Biochemist: This site on a lipoate--protein ligase from Nitrososphaerota mixes acidic and basic side chains with hydrophobic ones. How can a nanobody satisfy both charges while covering the greasy patches?

Target sequence: MRRFLGGLALSAGTRKCIVYRSERGKTIRLCITVSDGKIAYATFTGDFFGEPAEEFQRLGELLVGLRVDDVDEMMRRIDSFFEKSVTWLAGASPEDFKQALRKILENL

Starting nanobody, numbered sequentially: QVQLVESGGGLVRTGGSLRLSCAASGSISGINYWKWYRQAPGLQREWIATIYVLGVTDYASSVEGRFTGSRENEETVYLYLNNLEPEDTAVYYCEVFDVDELKSYWGQGTQVTVSS

Modelled complex:
Amino acid sequence: MRRFLGGLALSAGTRKCIVYRSERGKTIRLCITVSDGKIAYATFTGDFFGEPAEEFQRLGELLVGLRVDDVDEMMRRIDSFFEKSVTWLAGASPEDFKQALRKILENL
Amino acid sequence: QVQLVESGGGLVRTGGSLRLSCAASGSISGINYWKWYRQAPGLQREWIATIYVLGVTDYASSVEGRFTGSRENEETVYLYLNNLEPEDTAVYYCEVFDVDELKSYWGQGTQVTVSS
Repeated sequence: MRRFLGGLALSAGTRKCIVYRSERGKTIRLCITVSDGKIAYATFTGDFFGEPAEEFQRLGELLVGLRVDDVDEMMRRIDSFFEKSVTWLAGASPEDFKQALRKILENL
Repeated sequence: QVQLVESGGGLVRTGGSLRLSCAASGSISGINYWKWYRQAPGLQREWIATIYVLGVTDYASSVEGRFTGSRENEETVYLYLNNLEPEDTAVYYCEVFDVDELKSYWGQGTQVTVSS
């Protein structure tokens, strides 16, 4: 549980969260903070299971610094993450995470 | 290739403060976050802080309120350690992540020793 978004001015950022249901019935929660058209913070959480667990903390972090309209690069980074960094995933597929991202970006 | 150098460690009394630095060199344009970890003898490495490229910071509960991370410029972040206790004695490591390579780079660490 976080109490601050250190260095980032809250009046400049817009926080949005969605809950996405994976095709296998698991929950993916995606929260992003957008500041000046860029992703300042992002997290994926949920009841899916992925290994290595410490690498999955990076999944949202990969999006930080990208412009919200740079959807192709976001998808490329997610694809690369699942290809190179994940050894096992259950309850969700890489496409579920990409669809969650598409959904939140549509509602900005 | 990214090289990291941590510095600023040392011996300090309980209640004291230190400023750690992590300086990156090489191909640094892909760095999108900096993380600080620490490892005490015989223990697992513990994540303590993340500093994102746009300035958002996040902290482990064990150090929240006492430690503050900040980004000085594109090459350097600081970690301010305040109100230090003997339990904070550890080697402190910096990690950066290059999103273009999808690769982490680590420094050699800097020793912090807090005496009673």

Structural biologist: Mutations on the running best, initially this nanobody, probe that question. All structures and binding effects here are predictions, not experimental findings.

Biochemist: What does Ser104Thr do in CDR3, where the serine hydrogen-bonds to target Arg58?

Structural biologist: It gives a poorer predicted binder, with no reliable pose. The hydroxyl remains, so the added methyl may be awkward here.

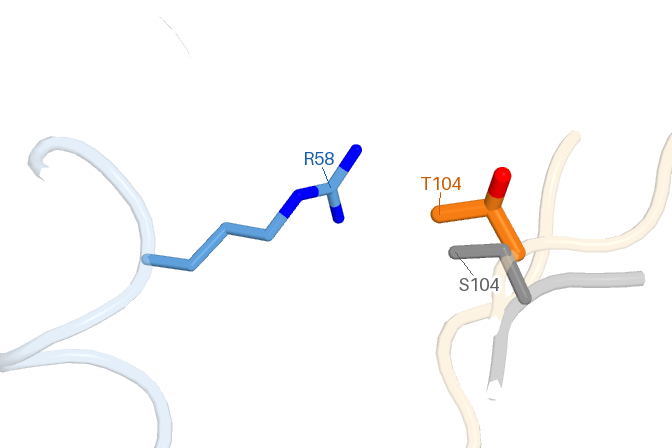
Ser104Thr near target Arg58, with the old side chain gray, the new one orange and target residues blue. These views use one predicted model apiece and draw its polar contacts as dashes; the text counts only contacts that most of the models share.

Biochemist: And Glu95Trp/Phe97Glu in CDR3? Glu95 forms a salt bridge with target Arg58, while Phe97 rests against Arg58 and Leu62.

Structural biologist: This candidate is a poorer predicted binder and cannot be placed confidently. Moving the acid may sacrifice both interactions, though the mutations cannot be judged separately.

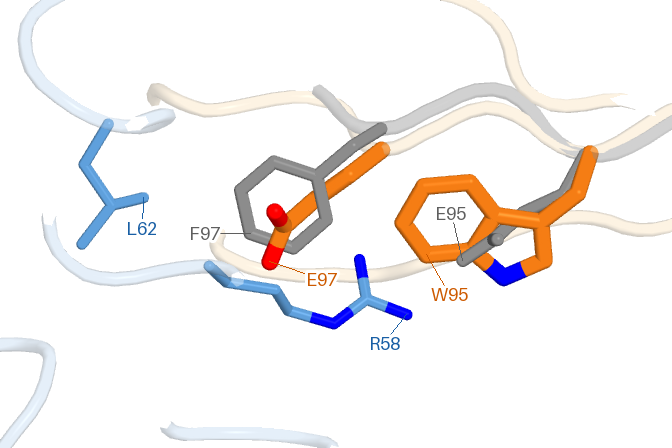
Glu95Trp/Phe97Glu overlaid on the earlier pose, with target Arg58 and Leu62.

Biochemist: Thr57 in CDR2 only grazes target Phe4, Gly6 and Gly7. What about Thr57Phe?

Structural biologist: It is a comparable predicted binder, so the running best stands. Its placement is uncertain, leaving no evidence of new packing.

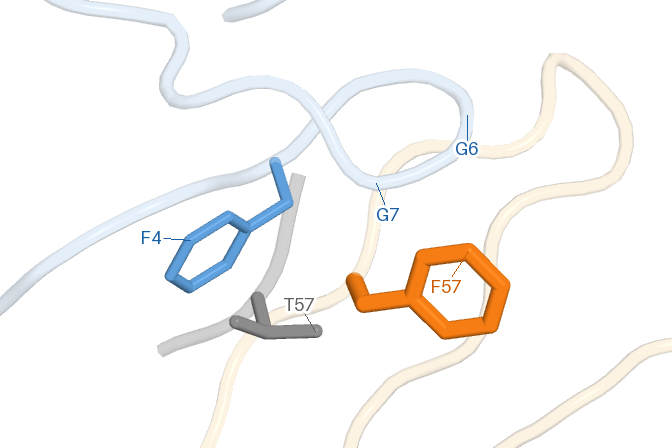
Thr57Phe near target Phe4, Gly6 and Gly7.

Biochemist: Val99 in CDR3 sits against target Leu62 and Arg77. How does Val99Met fare?

Structural biologist: The result is a poorer predicted binder without a dependable pose. Compact valine may fit better than a longer side chain.

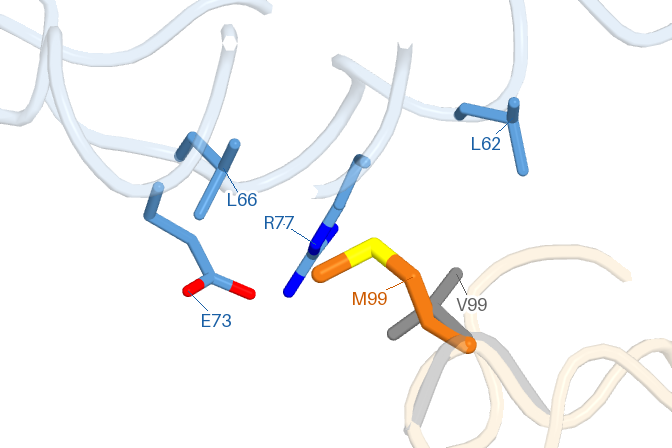
Val99Met overlaid on the earlier pose, with target Leu62, Leu66, Glu73 and Arg77.

Biochemist: Consider Lys35Tyr/Asp58Val. Lys35 in CDR1 pairs with target Glu61, and the binder's Asp58 in CDR2 lies against target Arg2.

Structural biologist: Together they make a poorer predicted binder whose pose is unresolved. Losing the salt bridge is a plausible cause, but either mutation could contribute.

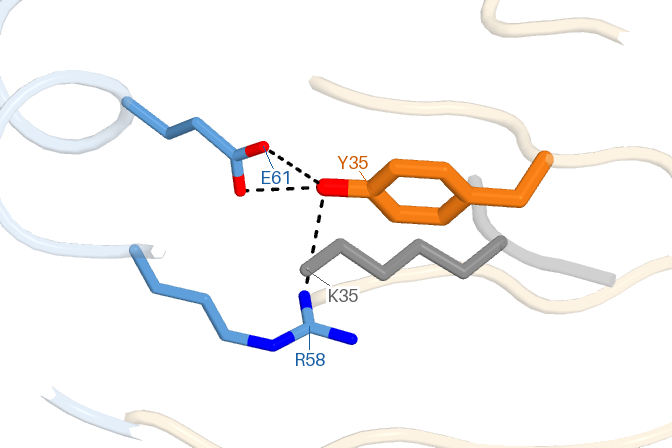
Lys35Tyr near target Arg58 and Glu61.

Biochemist: What about Lys35Leu alone, at that same bridge to target Glu61?

Structural biologist: It is a poorer predicted binder, also without a trustworthy pose. Leucine keeps hydrocarbon bulk but cannot pair with a carboxylate, suggesting that the charge matters.

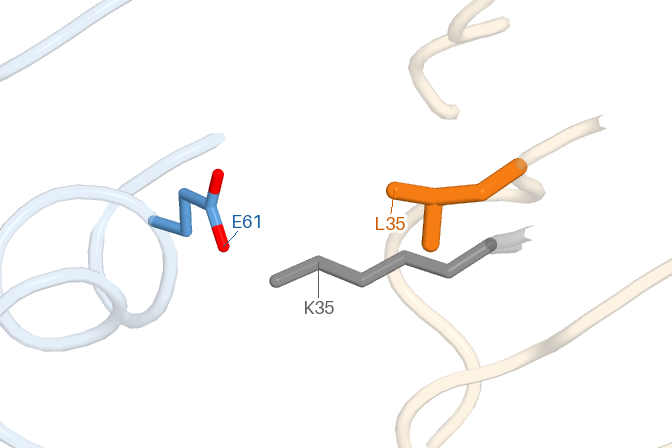
Lys35Leu near target Glu61.

Biochemist: And Asp58Ala, at the binder's contact with target Arg2?

Structural biologist: That is a better predicted binder and becomes the running best. The pose shifts, and alanine brushes target Arg3, Phe4 and Leu8. A small, uncharged residue may let CDR2 settle more comfortably.

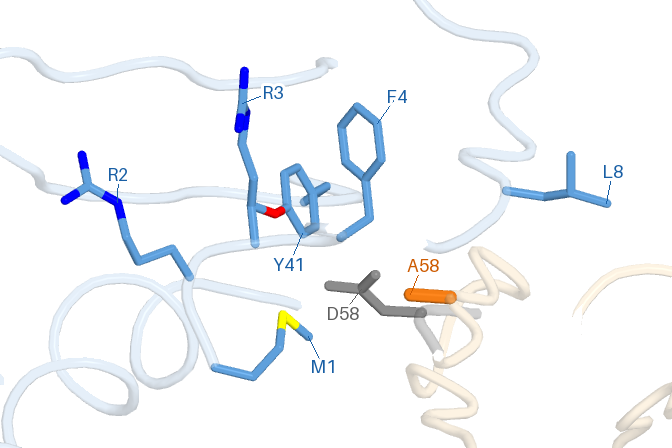
Asp58Ala with target Met1, Arg2, Arg3, Phe4, Leu8 and Tyr41.

Biochemist: Now Tyr52Trp/Leu102Arg. Tyr52 in CDR2 contacts target Tyr41, Glu61 and Val64, and hydrogen-bonds to Glu61. Leu102 in CDR3 touches target Ser80 and Lys84.

Structural biologist: The pair is a much poorer predicted binder, with no convincing pose. Tryptophan lacks the hydroxyl, and arginine brings positive charge toward target Lys84. Either could be responsible.

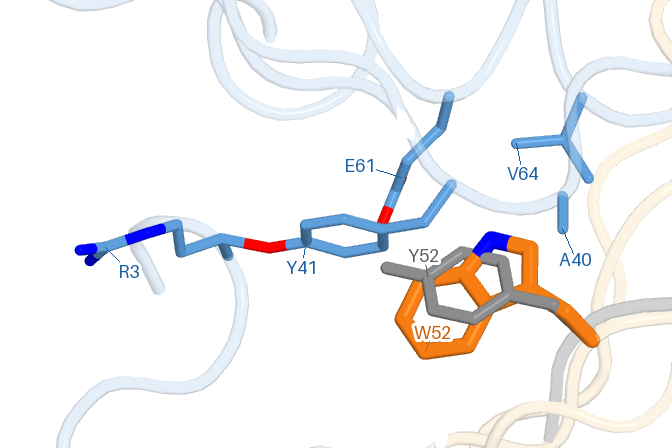
Tyr52Trp overlaid on the earlier pose, with target Arg3, Ala40, Tyr41, Glu61 and Val64.

Biochemist: What of Tyr33Trp/Phe97Arg? Tyr33 in CDR1 hydrogen-bonds to target Arg58 and leans on Glu61, while Phe97 covers target Arg58 and Leu62.

Structural biologist: This is a much better predicted binder, and both mutations carry forward. Trp33 lies against target Arg58 and Glu61 and hydrogen-bonds to Glu61. Arg97 forms a salt bridge with target Glu55 and rests against Arg58 despite their like charges.

Elsewhere, binder Lys35 gains packing and framework Tyr37 a hydrogen bond with target Arg58, and Val53 meets target Val64. Ser104 loses its hydrogen bond, and Leu102 its contact with target Lys84. The broader ring and new charge pair probably suit this mixed surface, but neither earns individual credit.

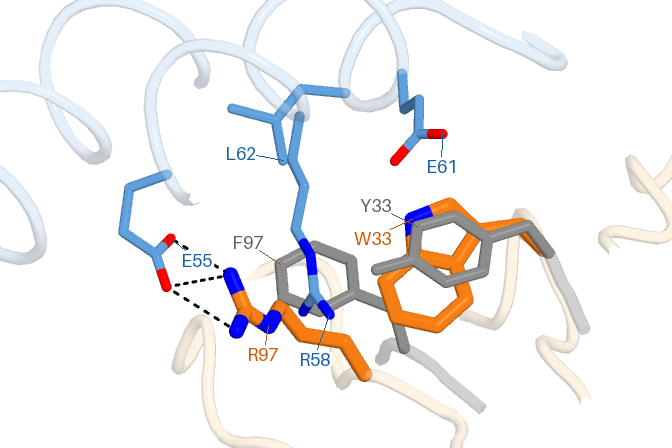
Tyr33Trp/Phe97Arg with target Glu55, Arg58, Glu61 and Leu62.

Biochemist: Ile28 in CDR1 has no consistent target contact. What happens with Ile28Thr?

Structural biologist: It yields a better predicted binder, the new running best. Threonine makes no lasting contact either, but binder Asn32 gains a hydrogen bond to the backbone of target Val64, and Thr57 pairs backbone to backbone with target Ala9. Lys35 stops packing against target Arg58. The effect seems indirect, perhaps through loop shape.

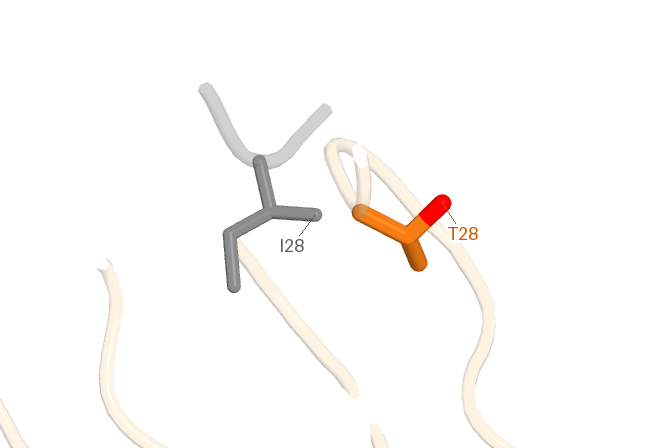
Ile28Thr, with no target residue close enough to be drawn.

Biochemist: And Val53Arg in CDR2, where valine meets target Val64?

Structural biologist: A much poorer predicted binder results, with no secure placement. A long, charged side chain probably suits this small hydrophobic contact badly.

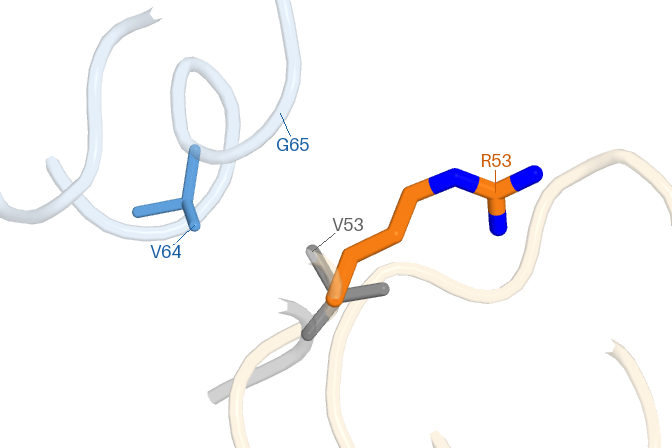
Val53Arg near target Val64 and Gly65.

Biochemist: Tyr59 in CDR2 shares a backbone hydrogen bond with target Gly7. How about Tyr59His?

Structural biologist: It is a much poorer predicted binder, and its pose is uncertain. Histidine has the same backbone, so that contact alone does not explain the loss.

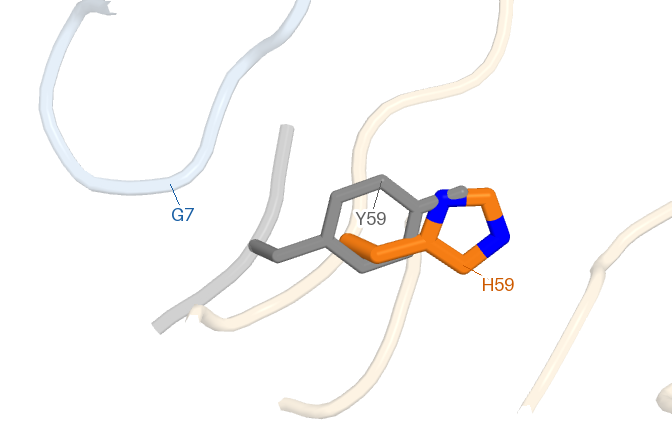
Tyr59His near target Gly7.

Biochemist: Take Ala58Leu/Val99Tyr. The binder's Ala58 now rests on target Leu8, and Val99 on target Arg77.

Structural biologist: This candidate is a much poorer predicted binder. Leu58 contacts target Tyr41 instead, and Tyr99 packs against and hydrogen-bonds to target Arg77, but Thr57 loses its bond to target Ala9. Added bulk at either position may displace CDR2.

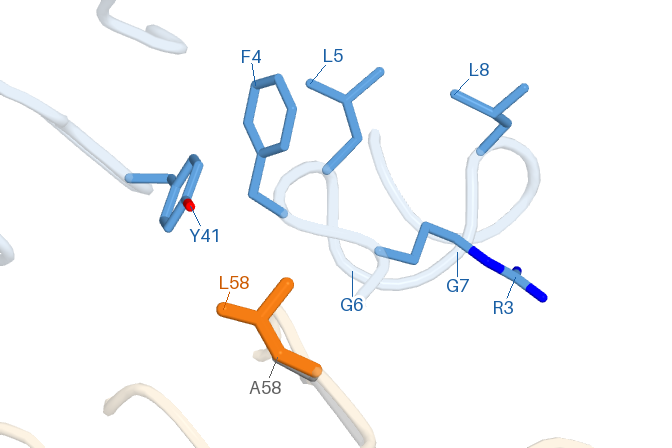
Ala58Leu with target Arg3 through Leu8 and Tyr41.

Biochemist: What does Tyr59Thr do, at the backbone link to target Gly7?

Structural biologist: It makes a much poorer predicted binder. The bond disappears, and threonine only skims target Phe4 through Gly7. Taken with histidine, this suggests that tyrosine's larger ring helps position the backbone.

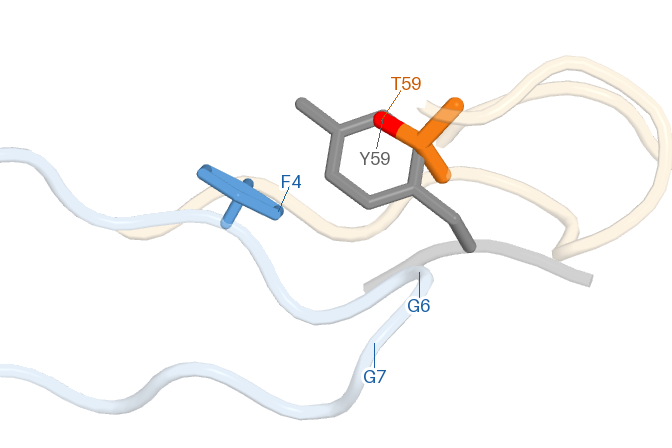
Tyr59Thr near target Phe4, Gly6 and Gly7.

Biochemist: Ser104 now makes only glancing contact with target Arg58. And Ser104Ala?

Structural biologist: That is a much poorer predicted binder. Alanine has no persistent contact, binder Lys35 presses against the like-charged target Arg58, and Thr57 loses its bond to target Ala9. Since threonine also falls short, serine's small size and hydroxyl may both help organize the interface.

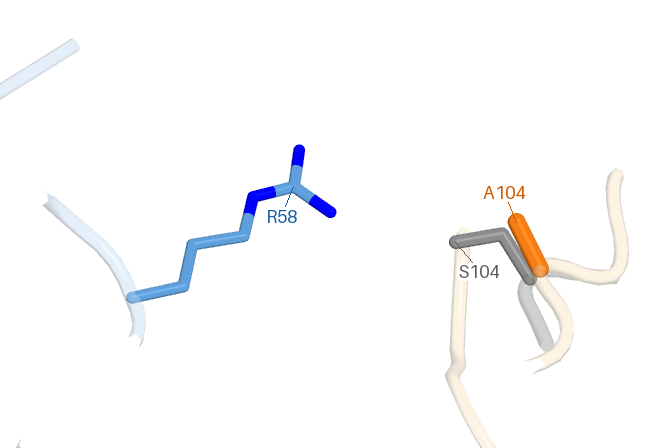
Ser104Ala near target Arg58.

Biochemist: What about Lys35Gly, at the salt bridge with target Glu61?

Structural biologist: Glycine gives a much poorer predicted binder. The bridge goes, as do Asn32's bond to the backbone of target Glu61 and Trp33's packing on target Arg58. Thr57 switches from target Ala9 to Gly6, while Asn32 gains packing on target Val64 and Tyr52 a bond to target Arg3. The lysine appears to anchor its neighbors.

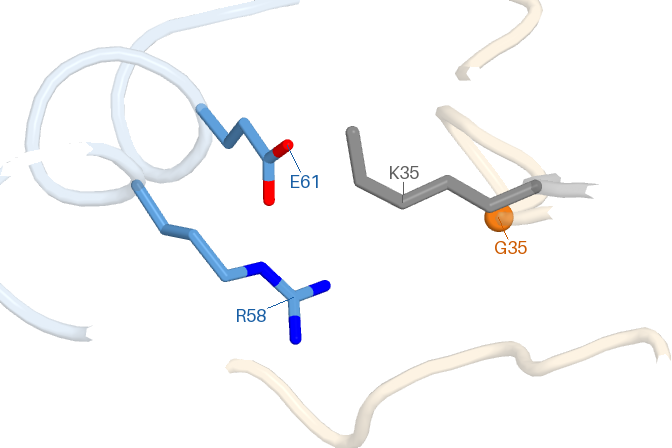
Lys35Gly near target Arg58 and Glu61.

Biochemist: And Tyr52Ile/Ser104Asp? Tyr52 spans target Tyr41, Glu61 and Val64, hydrogen-bonding to Glu61, while Ser104 grazes target Arg58.

Structural biologist: The combination is a much poorer predicted binder with no credible pose. Isoleucine lacks both ring and hydroxyl, and aspartate may not substitute for a small neutral residue. Their effects cannot be separated.

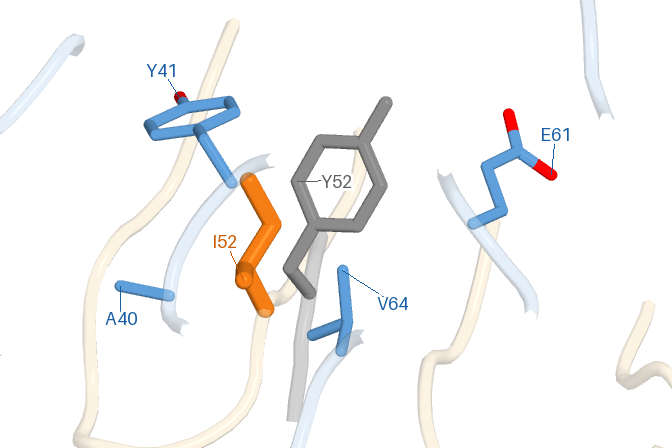
Tyr52Ile with target Ala40, Tyr41, Glu61 and Val64.

Biochemist: Leu54 in CDR2 nestles against target Lys38, Ala40 and Gly65. How does Leu54Asn fare?

Structural biologist: It is a much poorer predicted binder and has no well-defined placement. The sizes are similar, so a polar amide probably fails to replace the hydrophobic packing.

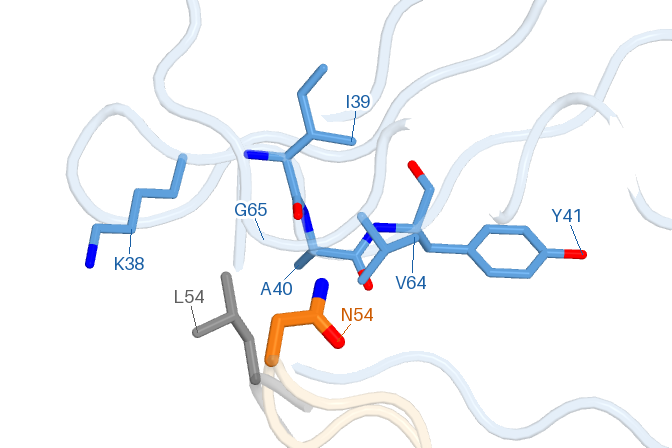
Leu54Asn overlaid on the earlier pose, with target Lys38 through Tyr41, Val64 and Gly65.

Biochemist: Which design comes out best overall?

Structural biologist: The one carrying Ile28Thr/Tyr33Trp/Asp58Ala/Phe97Arg. It is a much better predicted binder than the start, and its interface is modelled with confidence.

Its sequence: QVQLVESGGGLVRTGGSLRLSCAASGSTSGINWWKWYRQAPGLQREWIATIYVLGVTAYASSVEGRFTGSRENEETVYLYLNNLEPEDTAVYYCEVRDVDELKSYWGQGTQVTVSS

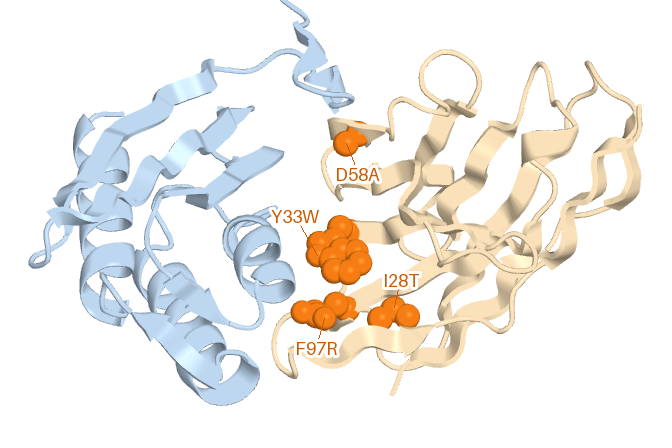
The whole final complex, with the target pale blue, the binder pale orange and side chains that differ from the start as orange spheres.

Biochemist: So what does this target want from a binder?

Structural biologist: The predictions favor matched charges across its helical surface: binder Lys35 with target Glu61, Glu95 with target Arg58 and Arg97 with target Glu55. Hydrogen-bonding aromatics surround them, with Trp33 and Tyr52 engaging target Glu61 and Tyr37 engaging target Arg58. The support for Trp33 and Arg97 is as a pair.

In CDR2, they favor hydrophobic Val53, Leu54 and Val56 over the target patch around Ala40, Tyr41 and Val64. A small Ala58 sits between Thr57 and Tyr59, whose backbones bond to target Ala9 and Gly7. In CDR3, Val99 meets target Arg77, Asp100 pairs with target Arg76, and Leu102 covers target Leu62, Phe81 and Lys84. Thr28 and Ser104 are preferred despite little direct contact.

The predictions argue against removing the charge at binder position 35, putting charged or polar groups at 53 and 54, shrinking Tyr59 or replacing Ser104, and more tentatively against added bulk at binder positions 58 and 99.